Engineer: The target is a DUF7666 domain-containing protein from Eubacteriales, possibly a single domain of it, and the binder is a 63-residue minibinder.

Target sequence: MLACKGFEPGLVATHGDGEYKYHPGLNTTEKAFCAQTGFHCAENPLECFNWYPWDGKNEFWLVEPKGDIDDDGKKISCTEIFLVARLNEMRFLRFVQAYLLGHPECEESWTHKSSGPIHVYKGKNISAAGKLGDYILFINTFMKGMAASTIIHIDGKKYMPDTMYTIGRDGKVYEKE

Starting design: MSEELKERLKMSIEILDDWLVIAKNAAKHPDVMKRLRKEIIKHLKKYLKKIVEILEEDEKESQ

How does the binder sit?

Analyst: It uses two helices and the loop between them. On the first helix, E7 forms a salt bridge with target K158, while E14, D17 and D18 pair with the target's R91 and R94. Binder I15 rests against R94, W19 against L2 and F95, and I22 against L62 and V84. N25 hydrogen-bonds to the target backbone at V84.

From the loop, H29 reaches target L26 and F82. On the second helix, V32 meets F82, R35 pairs with E64, and L36 lies against L2 and E64. All structures and effects on binding here come from computation, not experiment.

Engineer: What does H29→N do in the binder's loop?

Analyst: Predicted affinity increases. Histidine touches target L26 and F82, whereas asparagine keeps only F82, so the contacts don't explain the gain. A small polar residue may simply suit the turn between the helices. This variant becomes the working design.

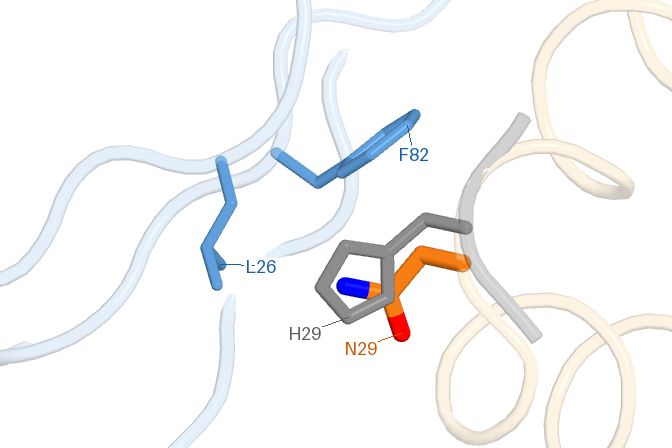
H29→N beside target L26 and F82, with the old side chain gray, the new one orange and target residues blue. Throughout, dashed lines are the polar contacts of just the one model drawn; the text counts only contacts that most of the models share.

Engineer: And E14→W on the first helix?

Analyst: The modelled interaction gets much weaker. Glutamate forms a salt bridge with target R94, and with tryptophan there is no reliable placement of the binder. A bulky neutral ring is probably a poor exchange for that charge pair, so E14 stays.

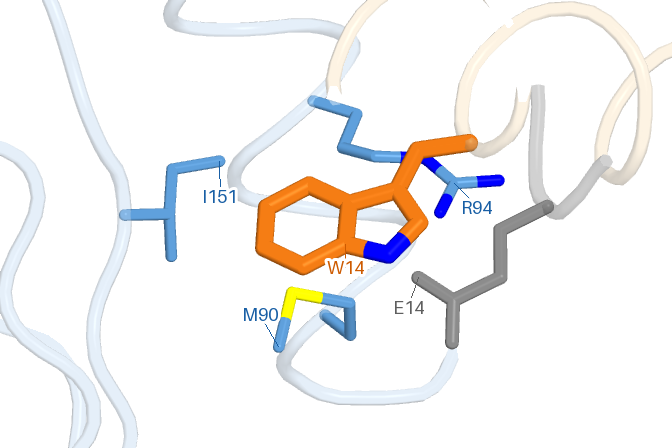
E14→W with target M90, R94 and I151.

Engineer: What about E4→W, near the start of that helix?

Analyst: This variant is predicted to bind better. E4 has no steady partner, but tryptophan settles against target G171 and K172, and binder D18 gains contact with F95. Glycine's exposed backbone and lysine's hydrocarbon stem can both support a flat ring, which plausibly extends the interface. The working design now carries E4→W/H29→N.

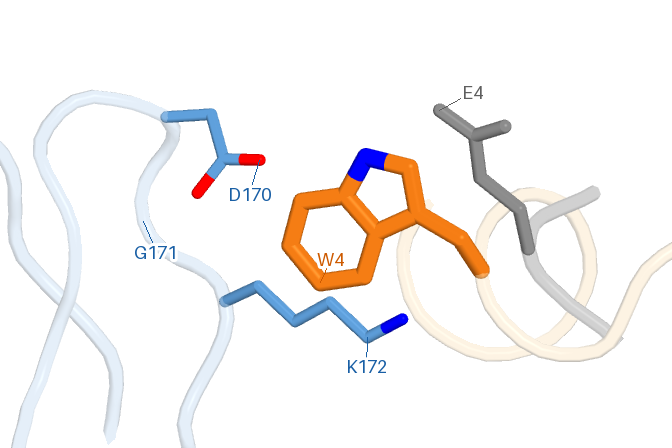
E4→W with target D170, G171 and K172.

Engineer: How does N25→F fare?

Analyst: Predicted affinity falls. Asparagine lies against target V84 and hydrogen-bonds to its backbone, a bond that phenylalanine's side chain cannot make. The binder takes a different pose, with the ring against target M1 and L2.

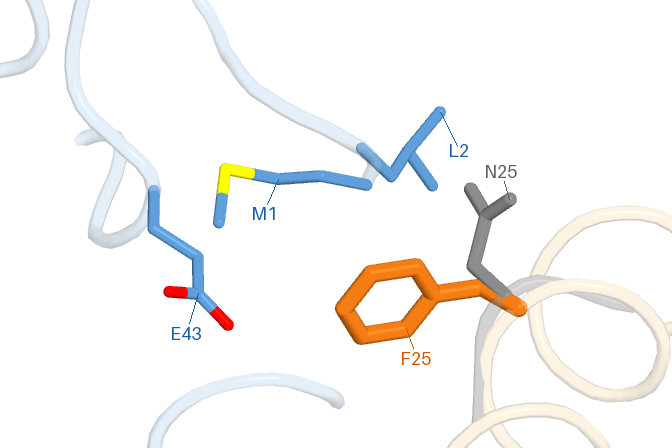
N25→F with target M1, L2 and E43, the old binder overlaid on the new pose.

Engineer: And N25→W at the same position?

Analyst: That is also a predicted loss. The binder again repositions, trading the V84 hydrogen bond for tryptophan contacts with target L2, A98, Y99 and H103. The new packing apparently fails to make up for the original arrangement, and N25 is kept.

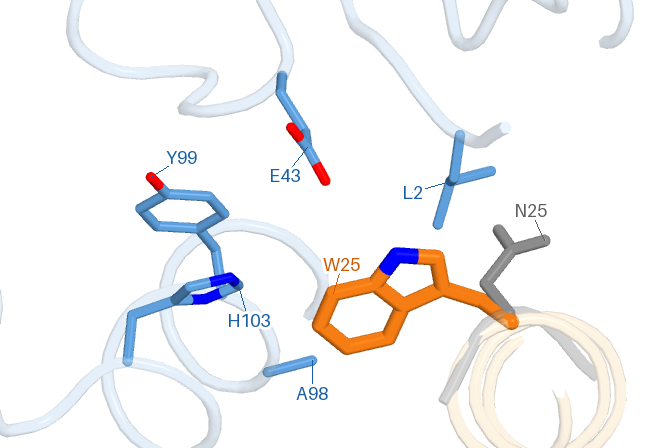
N25→W with target L2, E43, A98, Y99 and H103, the old binder overlaid on the new pose.

Engineer: What happens with I22→Y?

Analyst: Predicted affinity drops sharply. In the working design, isoleucine nestles among target L62, V84 and F95, while the tyrosine variant has no dependable pose. That nonpolar patch may lack room for a long ring and a partner for its hydroxyl.

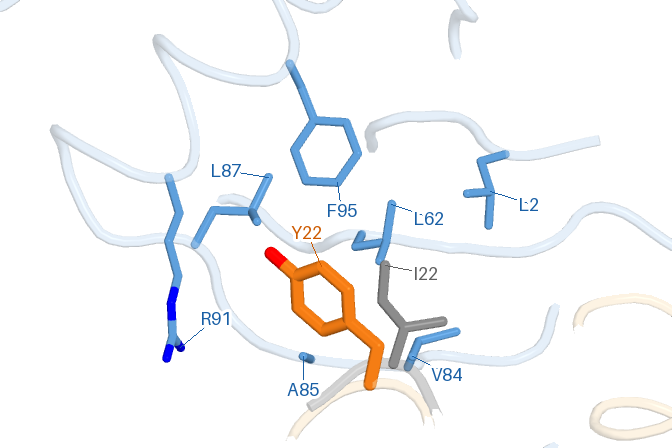
I22→Y with target L2, L62, V84, A85, L87, R91 and F95.

Engineer: On the second helix, what does V32→F give?

Analyst: A large predicted loss. Valine sits against target F82, and with phenylalanine the binder's position becomes uncertain. Two aromatic rings can stack well, but the space here likely suits something more compact.

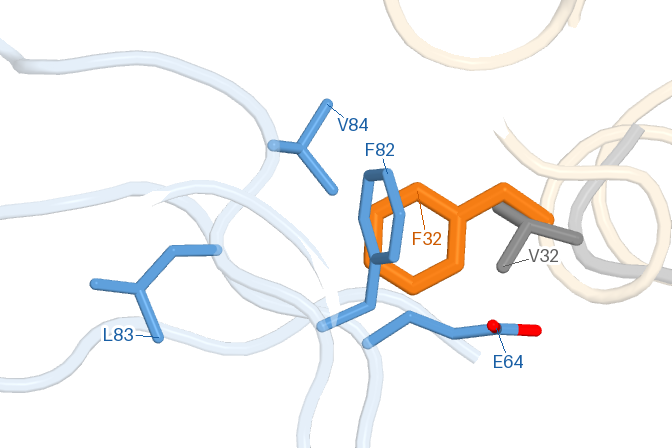
V32→F with target E64, F82, L83 and V84, the variant overlaid on the earlier design's pose.

Engineer: And L36→V, one turn further along?

Analyst: The variant is predicted to bind far worse. Leucine contacts target L2 and E64, whereas valine ends up against F82 in a changed pose. Valine is shorter and less comfortable in a helix, and either property could unsettle the original fit.

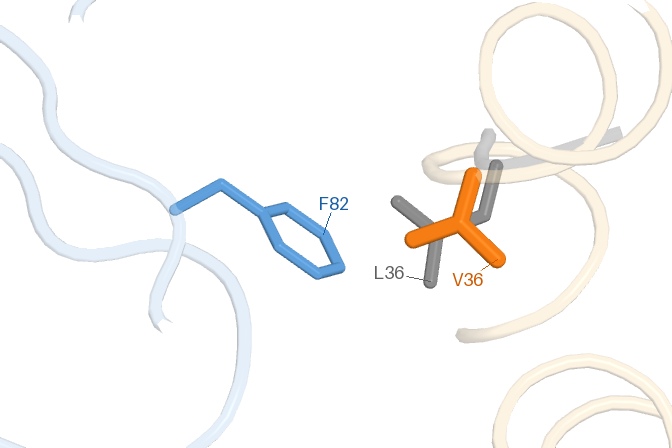
L36→V with target F82, the old binder overlaid on the new pose.

Engineer: Back at position 32, what about V32→A?

Analyst: The modelled interaction gets weaker. Alanine still touches target F82, though with less surface, and binder D18 loses its contact with F95. Taken with the phenylalanine result, this suggests valine is close to the size the spot accommodates best.

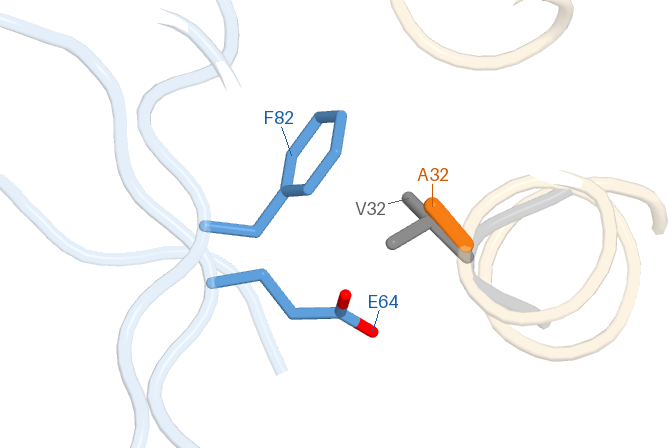
V32→A with target E64 and F82.

Engineer: How does W19→M turn out?

Analyst: Predicted affinity decreases steeply. Tryptophan rests on target L2 in the working design, and the methionine variant yields no trustworthy arrangement. Methionine is nonpolar too, so the missing ingredient may be the broad, rigid ring.

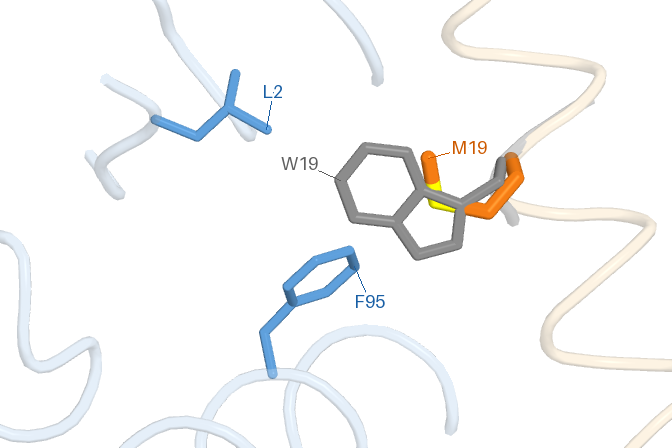
W19→M with target L2 and F95, the variant overlaid on the earlier design's pose.

Engineer: What is the effect of E7→F?

Analyst: The binder is predicted to bind much worse. The substitution removes the salt bridge to target K158, and no convincing pose remains. The negative charge probably helps secure this end of the helix.

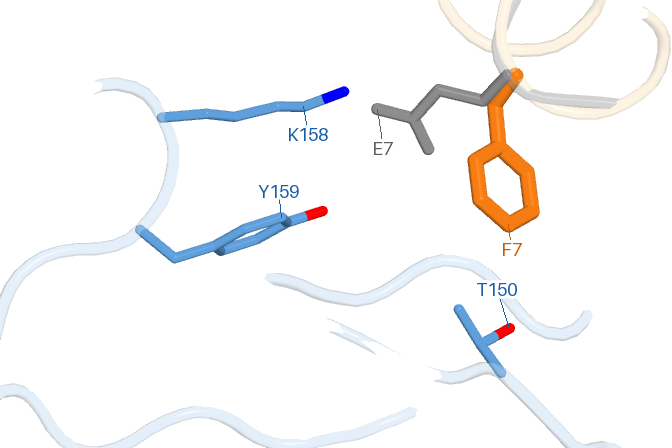
E7→F with target T150, K158 and Y159, the variant overlaid on the earlier design's pose.

Engineer: And I15→A?

Analyst: Predicted affinity rises. Isoleucine presses against target R94, while alanine only grazes it, and binder E7 picks up a hydrogen bond to target Y159. Removing a branched side chain may let the helix seat more comfortably, and alanine also favors helical structure. The working design becomes E4→W/I15→A/H29→N.

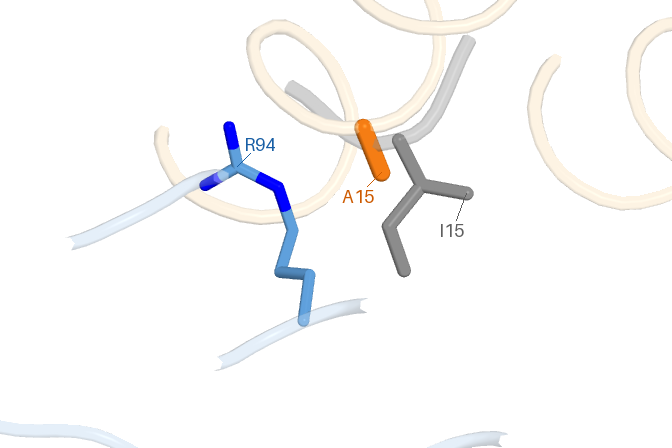
I15→A with target R94.

Engineer: What does A15→E do from there?

Analyst: Predicted affinity is essentially unchanged. Like alanine, glutamate merely brushes target R94, and it also skims Q97. No salt bridge forms despite the nearby arginine. The position seems content with either helix-friendly residue, and alanine stays.

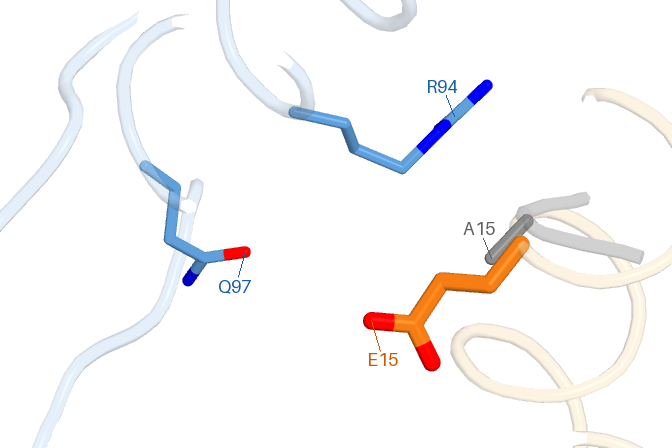
A15→E with target R94 and Q97.

Engineer: How about E7→R?

Analyst: It brings a predicted loss. Glutamate's salt bridge to target K158 and hydrogen bond to Y159 give way to an arginine hydrogen bond with the backbone of I151. Binder R35 also loses its packing against target E64. As with phenylalanine, the likely cost is giving up the acid that complements K158.

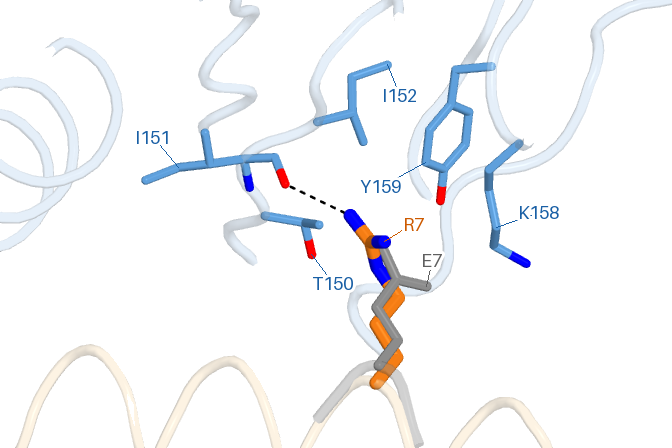
E7→R with target T150, I151, I152, K158 and Y159.

Engineer: And the opposite charge swap, R35→E?

Analyst: The modelled interaction weakens greatly. Arginine lies along target E64 and K66, forming a salt bridge with E64 despite K66's positive charge close by. Glutamate might in principle pair with K66, but the variant finds no settled pose. Losing the bridge and facing E64 with another acid could both contribute.

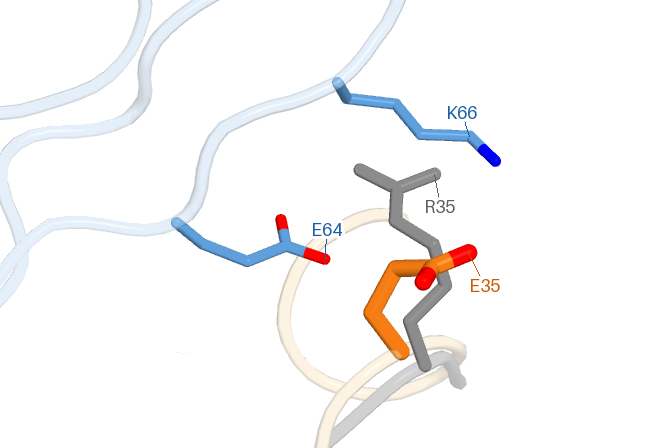
R35→E with target E64 and K66, the variant overlaid on the earlier design's pose.

Engineer: What comes of N25→R?

Analyst: Predicted affinity falls a long way. Arginine touches target L2 and hydrogen-bonds to its backbone in a different pose, replacing asparagine's contacts with V84. Phenylalanine, tryptophan and arginine all move the binder, which suggests the original pose needs a short polar side chain here.

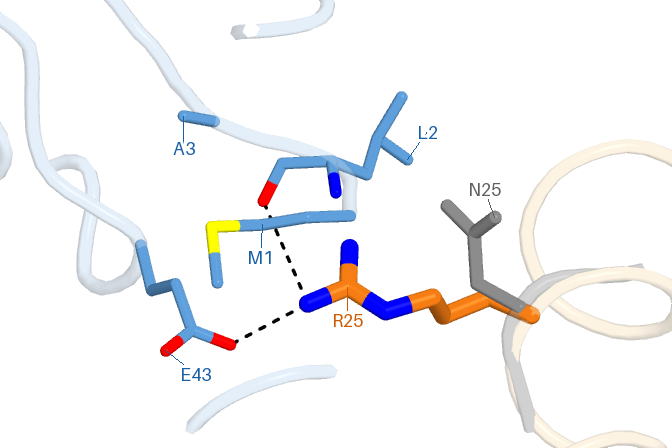
N25→R with target M1, L2, A3 and E43, the old binder overlaid on the new pose.

Engineer: What about V21→Q on the first helix?

Analyst: That variant is predicted to bind far worse. Valine has only glancing contact with target A85 and R91, glutamine retains a light touch on R91, and binder I22 gains contact with F95. These small shifts don't account for so large an effect. V21 stays.

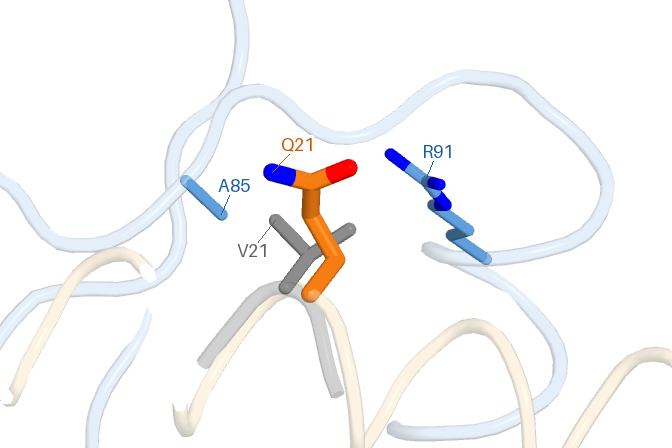
V21→Q with target A85 and R91.

Engineer: How does R35→M compare with the working design?

Analyst: Predicted affinity decreases sharply, and the binder has no well-defined placement. Methionine offers a long chain that could lie along target E64 and K66, but it cannot form arginine's salt bridge. Since both an acidic and a neutral replacement fare badly, the positive charge facing E64 appears important.

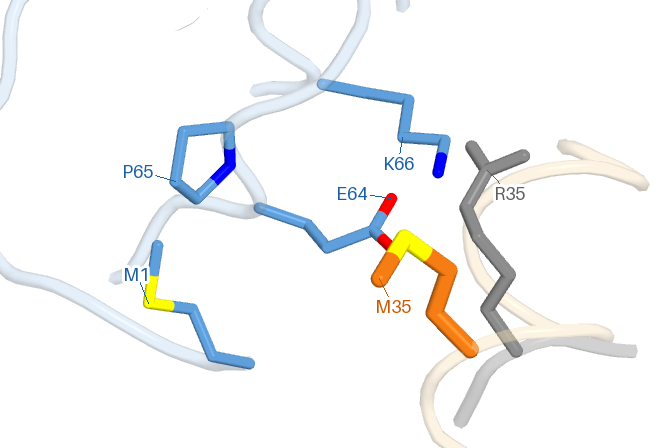
R35→M with target M1, E64, P65 and K66, the variant overlaid on the earlier design's pose.

Engineer: And W19→I?

Analyst: The result is a large predicted loss. Tryptophan now spans target L2 and F95, whereas isoleucine scarcely reaches F95 and loses L2. Binder I22 gains contact with F95 and E39 with L2, apparently without compensating. As with methionine, a smaller nonpolar side chain seems unable to replace the ring.

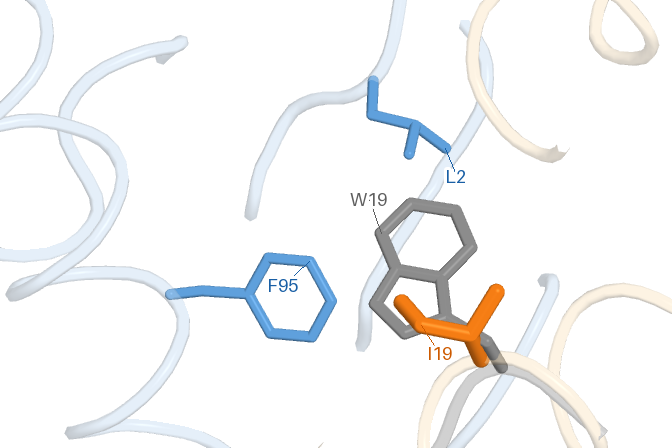
W19→I with target L2 and F95.

Engineer: Which design comes out best overall?

Analyst: The one carrying E4→W/I15→A/H29→N. It is predicted to bind far better than the starting design, and its interface is modelled with confidence.

Final design: MSEWLKERLKMSIEALDDWLVIAKNAAKNPDVMKRLRKEIIKHLKKYLKKIVEILEEDEKESQ

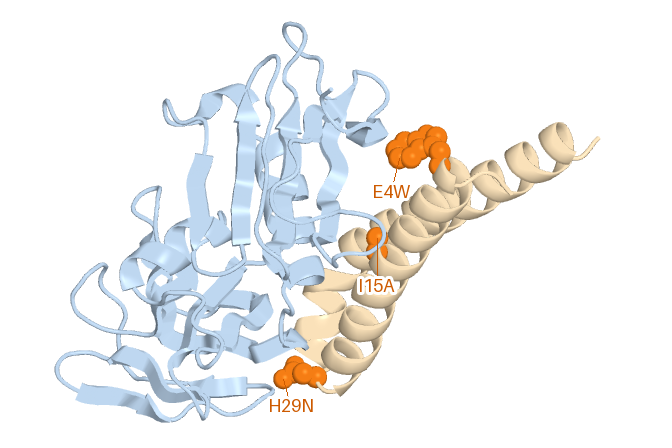
The whole final complex, with the target pale blue, the binder pale orange and the side chains that differ from the start as orange spheres.

Engineer: So what does this target want from a binder?

Analyst: The predictions favor a nonpolar core with matched charges around it. Binder W19 supplies a broad ring for target L2 and F95, and I22 a compact branched chain for L62 and V84. V32 fits against F82, and L36 reaches L2 and E64. Beside these, the short, polar N25 bonds to the backbone of V84.

For charge, they favor binder acids at 7 and 14, facing target K158 and R94, and arginine at 35, facing E64. D17 and D18 also pair with the target's arginines, though no variant tests them. At the edges, they favor tryptophan at binder position 4 against target G171 and K172, alanine or glutamate at 15, and asparagine at 29.

The changes they disfavor are aromatic rings at binder positions 22 and 32, large side chains at 25, smaller ones at 19, 32 and 36, glutamine in place of V21, and removal or reversal of the charges at 7, 14 and 35.